# Side-chain swaps in a minibinder against an HPt domain-containing protein

The target is an HPt domain-containing protein from Sphingomonadaceae.

Target sequence: MSGPDQKMEMLRERFHRRAASDRAEMVVALRQGDLPQLLRLAHGLAGIAAIFGYREVSVRASALEDGIERELDGTALADLGGALIAALDEVGGSSCDRRT

Starting minibinder sequence: SEEEREELEEFRRGLPKDLRFAREKFGGAPAEELEAYVEFLEVRIPEIEAELARRPSRFTFKLLRMAVAMLAVAEIYYREARRAER

In silico complex, binder last:
């Protein structure tokens, strides 16, 4: 395969590392009730995850973003955040290649 | 039409957020990374455009808006990074 495929894989790897970092920050933001931070993380993931083909992450991130903007209560936001975190865990598990 | 006007309003509200994300993501990025993103987005954007044309949705519209914002910022920062090398 040519250099474009190598560059694509480099960017995808960077996405996976960033997603792991975002997941960790999201857990903290949920625990602290830091809605501005949670919104920033959700907005970024909603846009970039699907660009790399991770549609489920993007869908759940968009749902969390919408929930924050519509001022849903803390229980609803925690549920939406948990669903997004679960989707991020699925990406992290696959990218770690612990499966054979 | 009313649908077109609503799409324009969502674009106007969301584009600043997309641009802010893109500036934060690409700020300080090396020229090689910026170039890789430009090449990647130039392939992805037509694919997203085709999906939007085939099956219009708010989700796909927002995805295209983000991808376009990222491309615009990456191109600007790439030119700046290359200019600074001279």
């Amino acid at each position: 395969m040519s250099g474009p495929d190598q560059k694509m894989e480099m960017l995808r790897e960077r996405f996976h590392r960033r997603a792991a970092s975002d997941r960790a920050e999201m857990v903290v933001a949920l625990r602290q009730g830091d809605l501005p931070q949670l919104l920033r993380l959700a907005h970024g993931l909603a846009g970039i995850a699907a660009i790399f083909g991770y549609r489920e992450v993007s869908v759940r991130a968009s749902a969390l973003e919408d929930g924050i903007e519509r001022e849903l209560d803390g229980t609803a936001l925690a549920d939406l955040g948990g669903a997004l975190i679960a989707a991020l865990d699925e990406v992290g598990g696959s990218s770690c290649d612990r499966r054979t | 039409s009313e649908e077109e006007r609503e799409e324009l309003e969502e674009f106007r509200r969301g584009l600043p957020k997309d641009l802010r994300f893109a500036r934060e993501k690409f700020g300080g990025a090396p020229a090689e990374e910026l170039e890789a993103y430009v090449e990647f987005l130039e392939v992805r954007i037509p694919e997203i455009e085709a999906e939007l044309a085939r099956r219009p949705s708010r989700f796909t519209f927002k995805l295209l808006r983000m991808a376009v914002a990222m491309l615009a910022v990456a191109e600007i920062y790439y030119r700046e990074a290359r200019r600074a090398e001279r």

All structures and binding outcomes here are computed predictions, not laboratory measurements.

## Contacts across the binder's helices

Trial 1 combines K17R and D18H in helix 1 with F59Q and L63D in helix 3, and ranks far worse than the starting design, which remains the parent sequence. Both helix 1 positions keep touching target H43, but position 17 loses its salt bridge to target E65. In helix 3, nonpolar contacts, including that with target I51, give way to hydrogen bonds with target S58 and S62. No swap can be blamed individually.

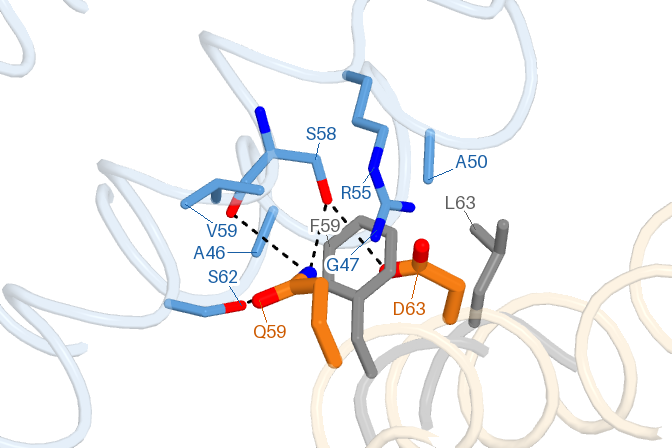
F59Q and L63D near target A50, S58 and S62, with old side chains gray, new ones orange and target residues blue. Throughout, dashed lines are the polar contacts of just the one model drawn; some don't hold up in repeat predictions, and the text doesn't count them.

Trial 2, K25G in helix 1, ranks worse. Lysine lies against target I48, near the like charge of target R18. Glycine removes that repulsion but also the I48 contact, and its flexibility may weaken the helix.

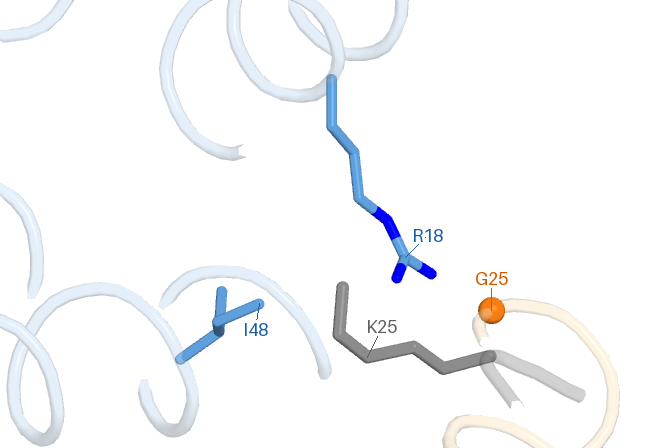
K25G beside target R18 and I48.

With F21I, E35Q, F40Y and R58K, trial 3 ranks far worse. In the parent sequence, F21 covers target G44, F40 sits among target M8, L11, I51 and F52, R58 pairs with target D66, and E35 grazes target K7. The variant cannot be placed reliably on the target, so no new contacts are available to explain the result.

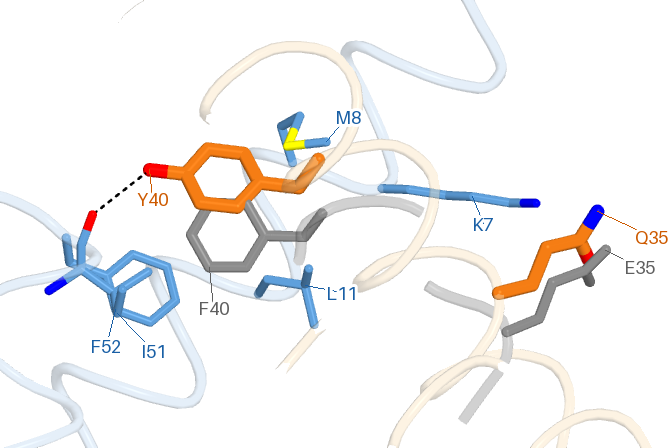
F40Y and E35Q near target K7, M8, L11, I51 and F52.

Trial 4 pairs L41N in helix 2 with K62R in helix 3 and also ranks far worse. Arginine preserves the salt bridge to target D66 but loses lysine's hydrogen bond to target S62. Asparagine scarcely reaches target I51, and binder R44 loses its packing there and its hydrogen bond to the backbone of target A50. Either swap could be responsible.

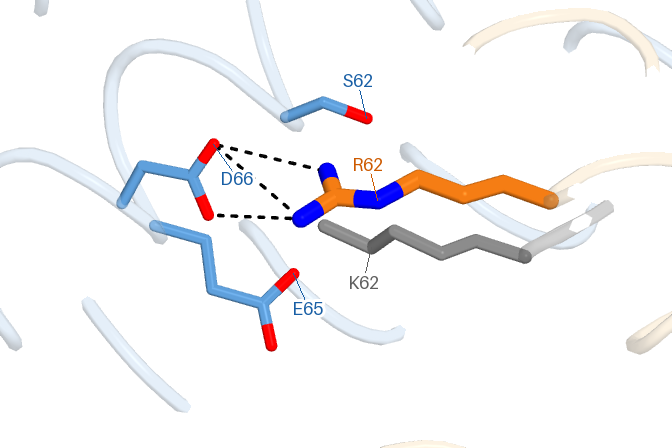
K62R beside target S62, E65 and D66.

## Helix 1 and the charged edges of the site

In trial 5, K25Y ranks better and enters the parent sequence. Tyrosine keeps the contact with target I48 and rests against target R18, while binder Y37 gains a hydrogen bond to target R14. The likely benefit is that a neutral ring removes the repulsion while, unlike glycine, still filling the space.

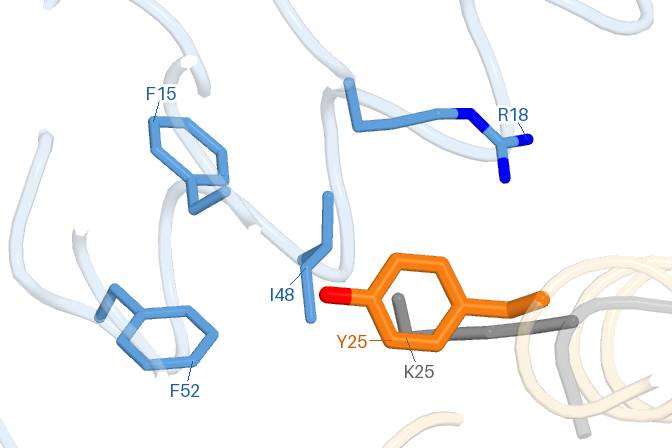
K25Y among target F15, R18, I48 and F52.

K17R and the loop swap A29V, in trial 6, rank about level with the parent sequence and are not retained. Arginine adds a salt bridge to target E65 beside the existing one to E69, and valine just brushes target R14, without evident benefit.

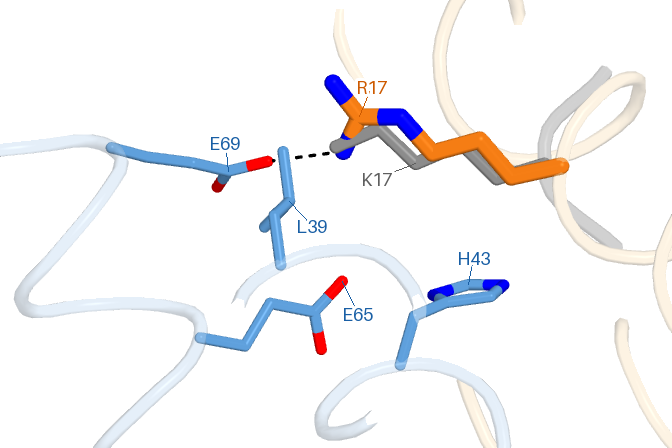
K17R near target H43, E65 and E69.

Trial 7 introduces K17R, F59Q, L63D and I76L, ranks better, and becomes the parent sequence. Binder R17 bridges target E65 and E69, and Q59 trades packing against target S58 for a hydrogen bond to S62. Binder D63 keeps target A50 but loses I51, while position 76 in helix 3 has no lasting contact before or after. Three of these swaps appear in trial 1, which casts suspicion on D18H there, although the two designs also differ at positions 25 and 76.

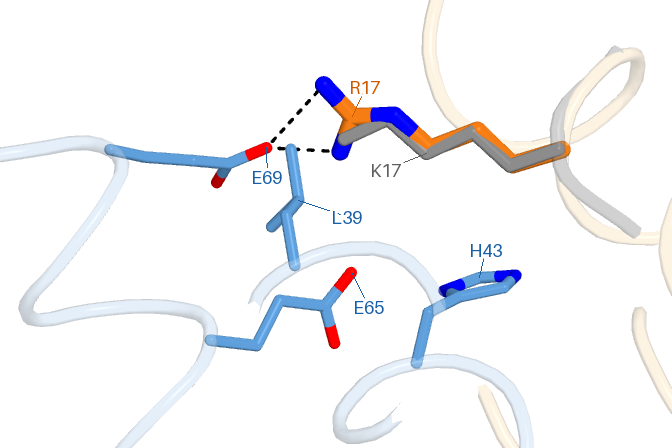
K17R with target L39, H43, E65 and E69.

## The nonpolar patch and its rim

Trial 8, Y37E with R58K, ranks about the same and is set aside. Glutamate keeps tyrosine's contact with target L11 but not those with R14 and F52, and lysine drops the salt bridge to target D66. Gains elsewhere, including a salt bridge from binder E24 to target R40, may compensate.

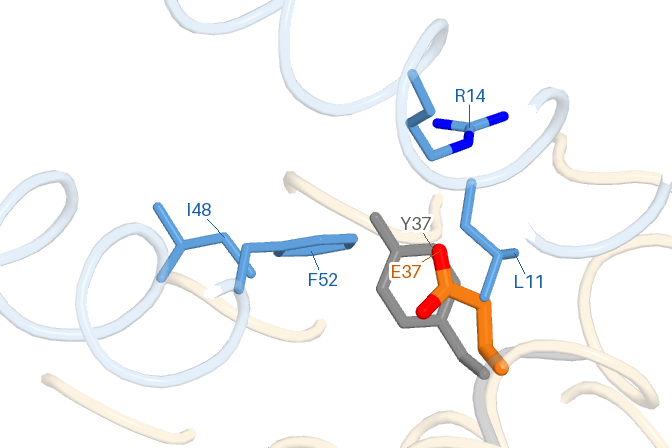
Y37E near target L11, R14 and F52.

Together, R13L, F21V, A67S and M70Q rank far worse in trial 9. Valine touches target H43 instead of covering G44 and I48 as phenylalanine does. In helix 3, serine loses alanine's contact with target I51, and glutamine gives up target I48 while hydrogen bonding to the backbone of G47. Position 13 stays off the interface. Reduced nonpolar cover over this target helix is a plausible cause.

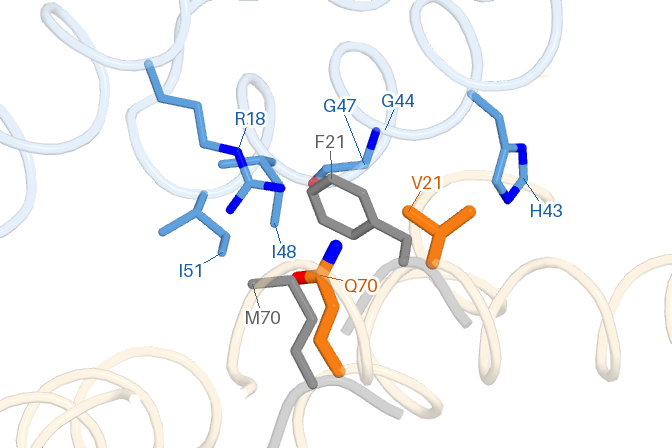
F21V and M70Q facing target H43, G44, G47, I48 and I51.

Trial 10 makes F26L and D63E and ranks worse. Glutamate meets target A50 just as aspartate does, and leucine, in helix 1, gains only a glancing contact with target R14. These local changes explain little, though elsewhere the salt bridge from binder R58 to target D66 disappears.

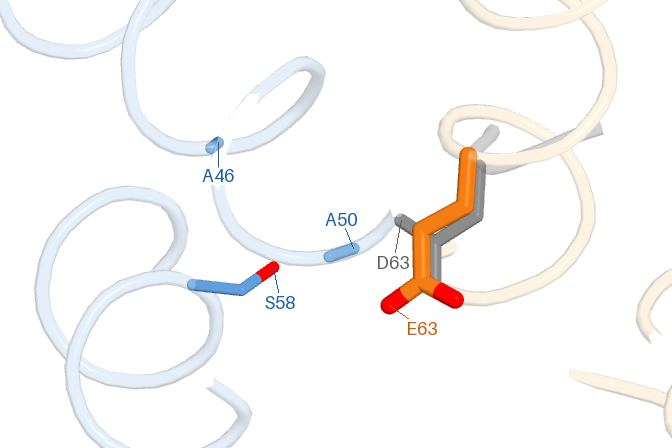
D63E beside target A46, A50 and S58.

Trial 11, with E24T, A29G, E39N and F40L, ranks on a par with the parent sequence, which stands. Positions 24 and 39 lose their salt bridges to target R18 and K7, although binder E35 takes over at K7, and glycine loses a faint contact with target R14. Leucine no longer reaches target L11 but still meets M8, I51 and F52, suggesting that a smaller hydrophobic residue can serve here.

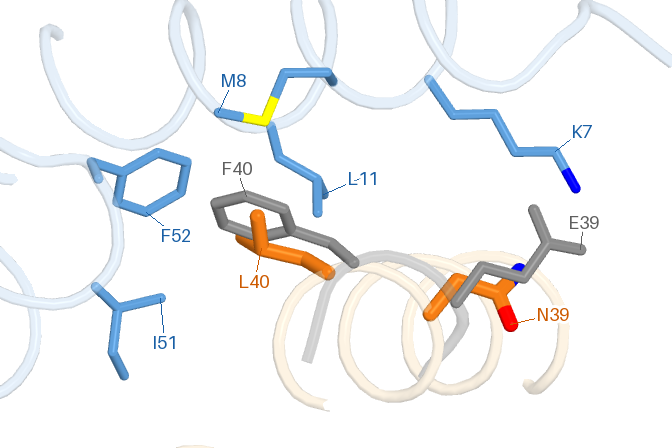
F40L and E39N near target K7, M8, L11, I51 and F52.

E24L alone, in trial 12, ranks about the same and is not carried forward. The salt bridge from this helix 1 position to target R18 vanishes and leucine finds no stable partner, so that charge pair appears dispensable.

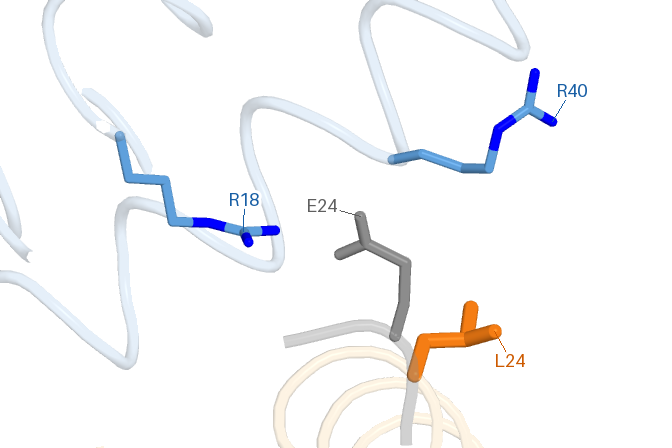
E24L near target R18 and R40.

Trial 13 combines G14A, F21M, F26Y and A36F and ranks worse. Methionine retains target G44 but loses I48. The bulkier residue at position 36 in helix 2 adds target M8 to its contacts with K7 and L11, while binder E39 loses its salt bridge to K7. Positions 14 and 26 remain marginal. Poorer cover at 21 or crowding at 36 could account for the decline.

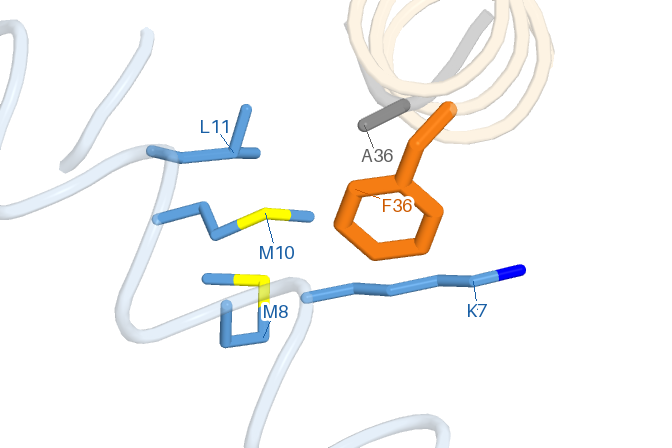
A36F against target K7, M8, M10 and L11.

## Around target R14 and R18

Y25H, in trial 14, ranks level with the parent sequence, so tyrosine stays. Histidine still lies against target I48 and forms a hydrogen bond to target R18 where tyrosine offers packing, apparently an even exchange.

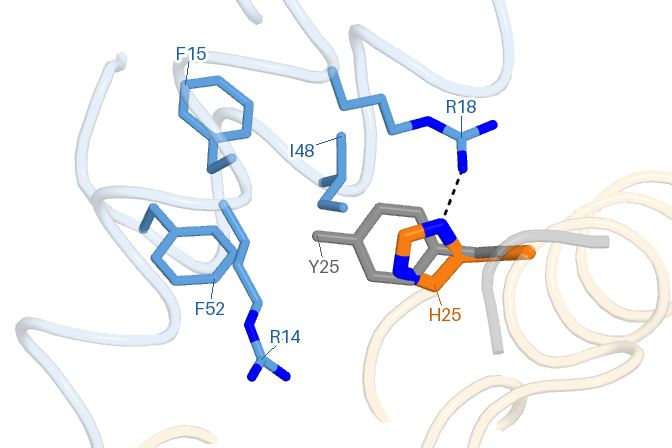
Y25H among target R14, R18 and I48.

Trial 15, Y25Q, likewise ranks about the same and is not adopted. Glutamine hydrogen bonds to target R18 without the I48 contact. An aromatic ring thus seems unnecessary, provided an uncharged side chain engages R18.

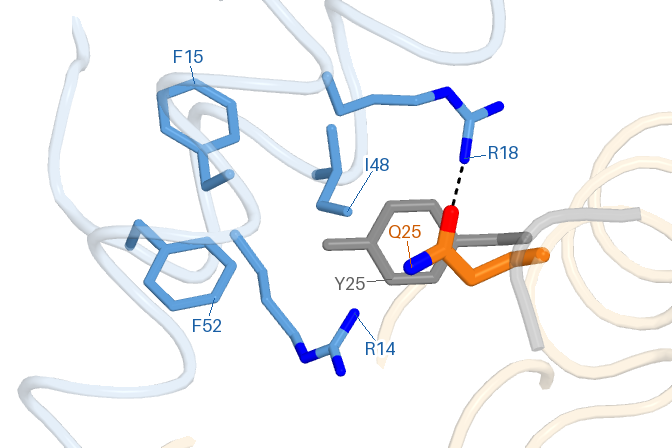
Y25Q near target R14, R18 and I48.

Trial 16 joins Y25D to K62H and ranks far worse. Aspartate forms salt bridges with target R14 and R18, but histidine loses lysine's bridges to target E65 and D66, and binder R58 also releases D66. Leaving this acidic patch less well paired is a plausible cause, although a cost from aspartate cannot be excluded.

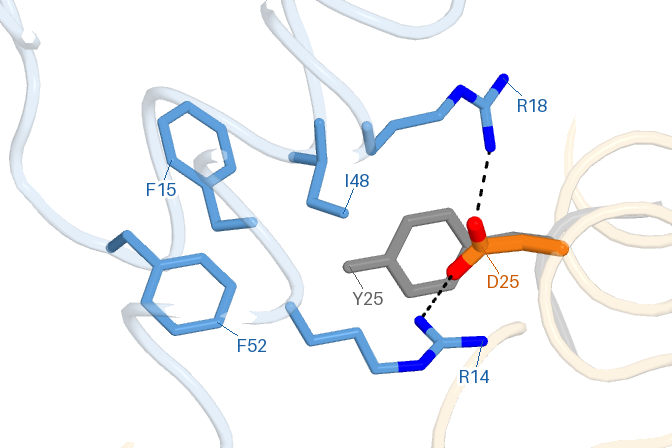
Y25D beside target R14, F15 and R18.

In trial 17, A29V with L41S ranks better and becomes the parent sequence. Valine now settles against target R14, which alanine only skims, while serine gives up leucine's contact with target I51. The loop contact may help, but A29V brings no gain alongside K17R in trial 6, so credit cannot be assigned. That leucine can be spared here points tentatively to K62R as the problem in trial 4.

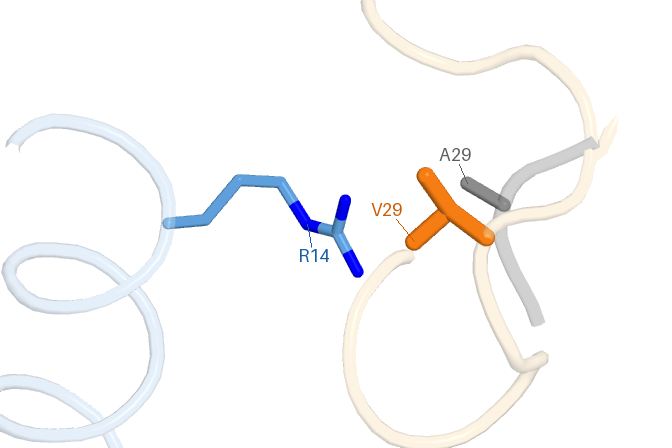
A29V beside target R14.

## The interface as a whole

The best design is that of trial 17, carrying K17R, K25Y, A29V, L41S, F59Q, L63D and I76L. It ranks far better than the start, and its interface is predicted with confidence.

Final sequence: SEEEREELEEFRRGLPRDLRFAREYFGGVPAEELEAYVEFSEVRIPEIEAELARRPSRQTFKDLRMAVAMLAVAELYYREARRAER

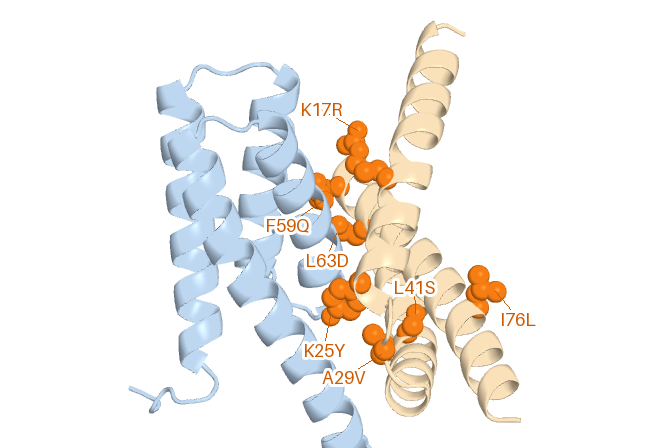
The final complex, with the target pale blue, the binder pale orange and side chains that differ from the start as orange spheres.

The predictions favor a nonpolar center: binder F21 over target G44 and I48, M66 and A67 against target G47 and I51, and a hydrophobic residue at 40 among target M8, L11, I51 and F52. Beside it, binder R44 hydrogen bonds to the target backbone. The best-isolated preference is at position 25, where an uncharged side chain that reaches target R18 is favored, with tyrosine, histidine and glutamine ranking alike.

Around this center, the favored design places R17 by target E65 and E69, D18 by target H43, V29 by target R14, Q59 by target S62 and D63 by target A50, though the evidence comes from combined swaps. Binder positions 24, 37, 39 and 58 appear more tolerant.

The predictions disfavor glycine or lysine at 25. With less certainty, they argue against replacing binder F21 or D18 and against polar residues at 67 and 70. They also favor keeping K62: it is not among the final design's steady contacts, but both trials that replace it rank far worse.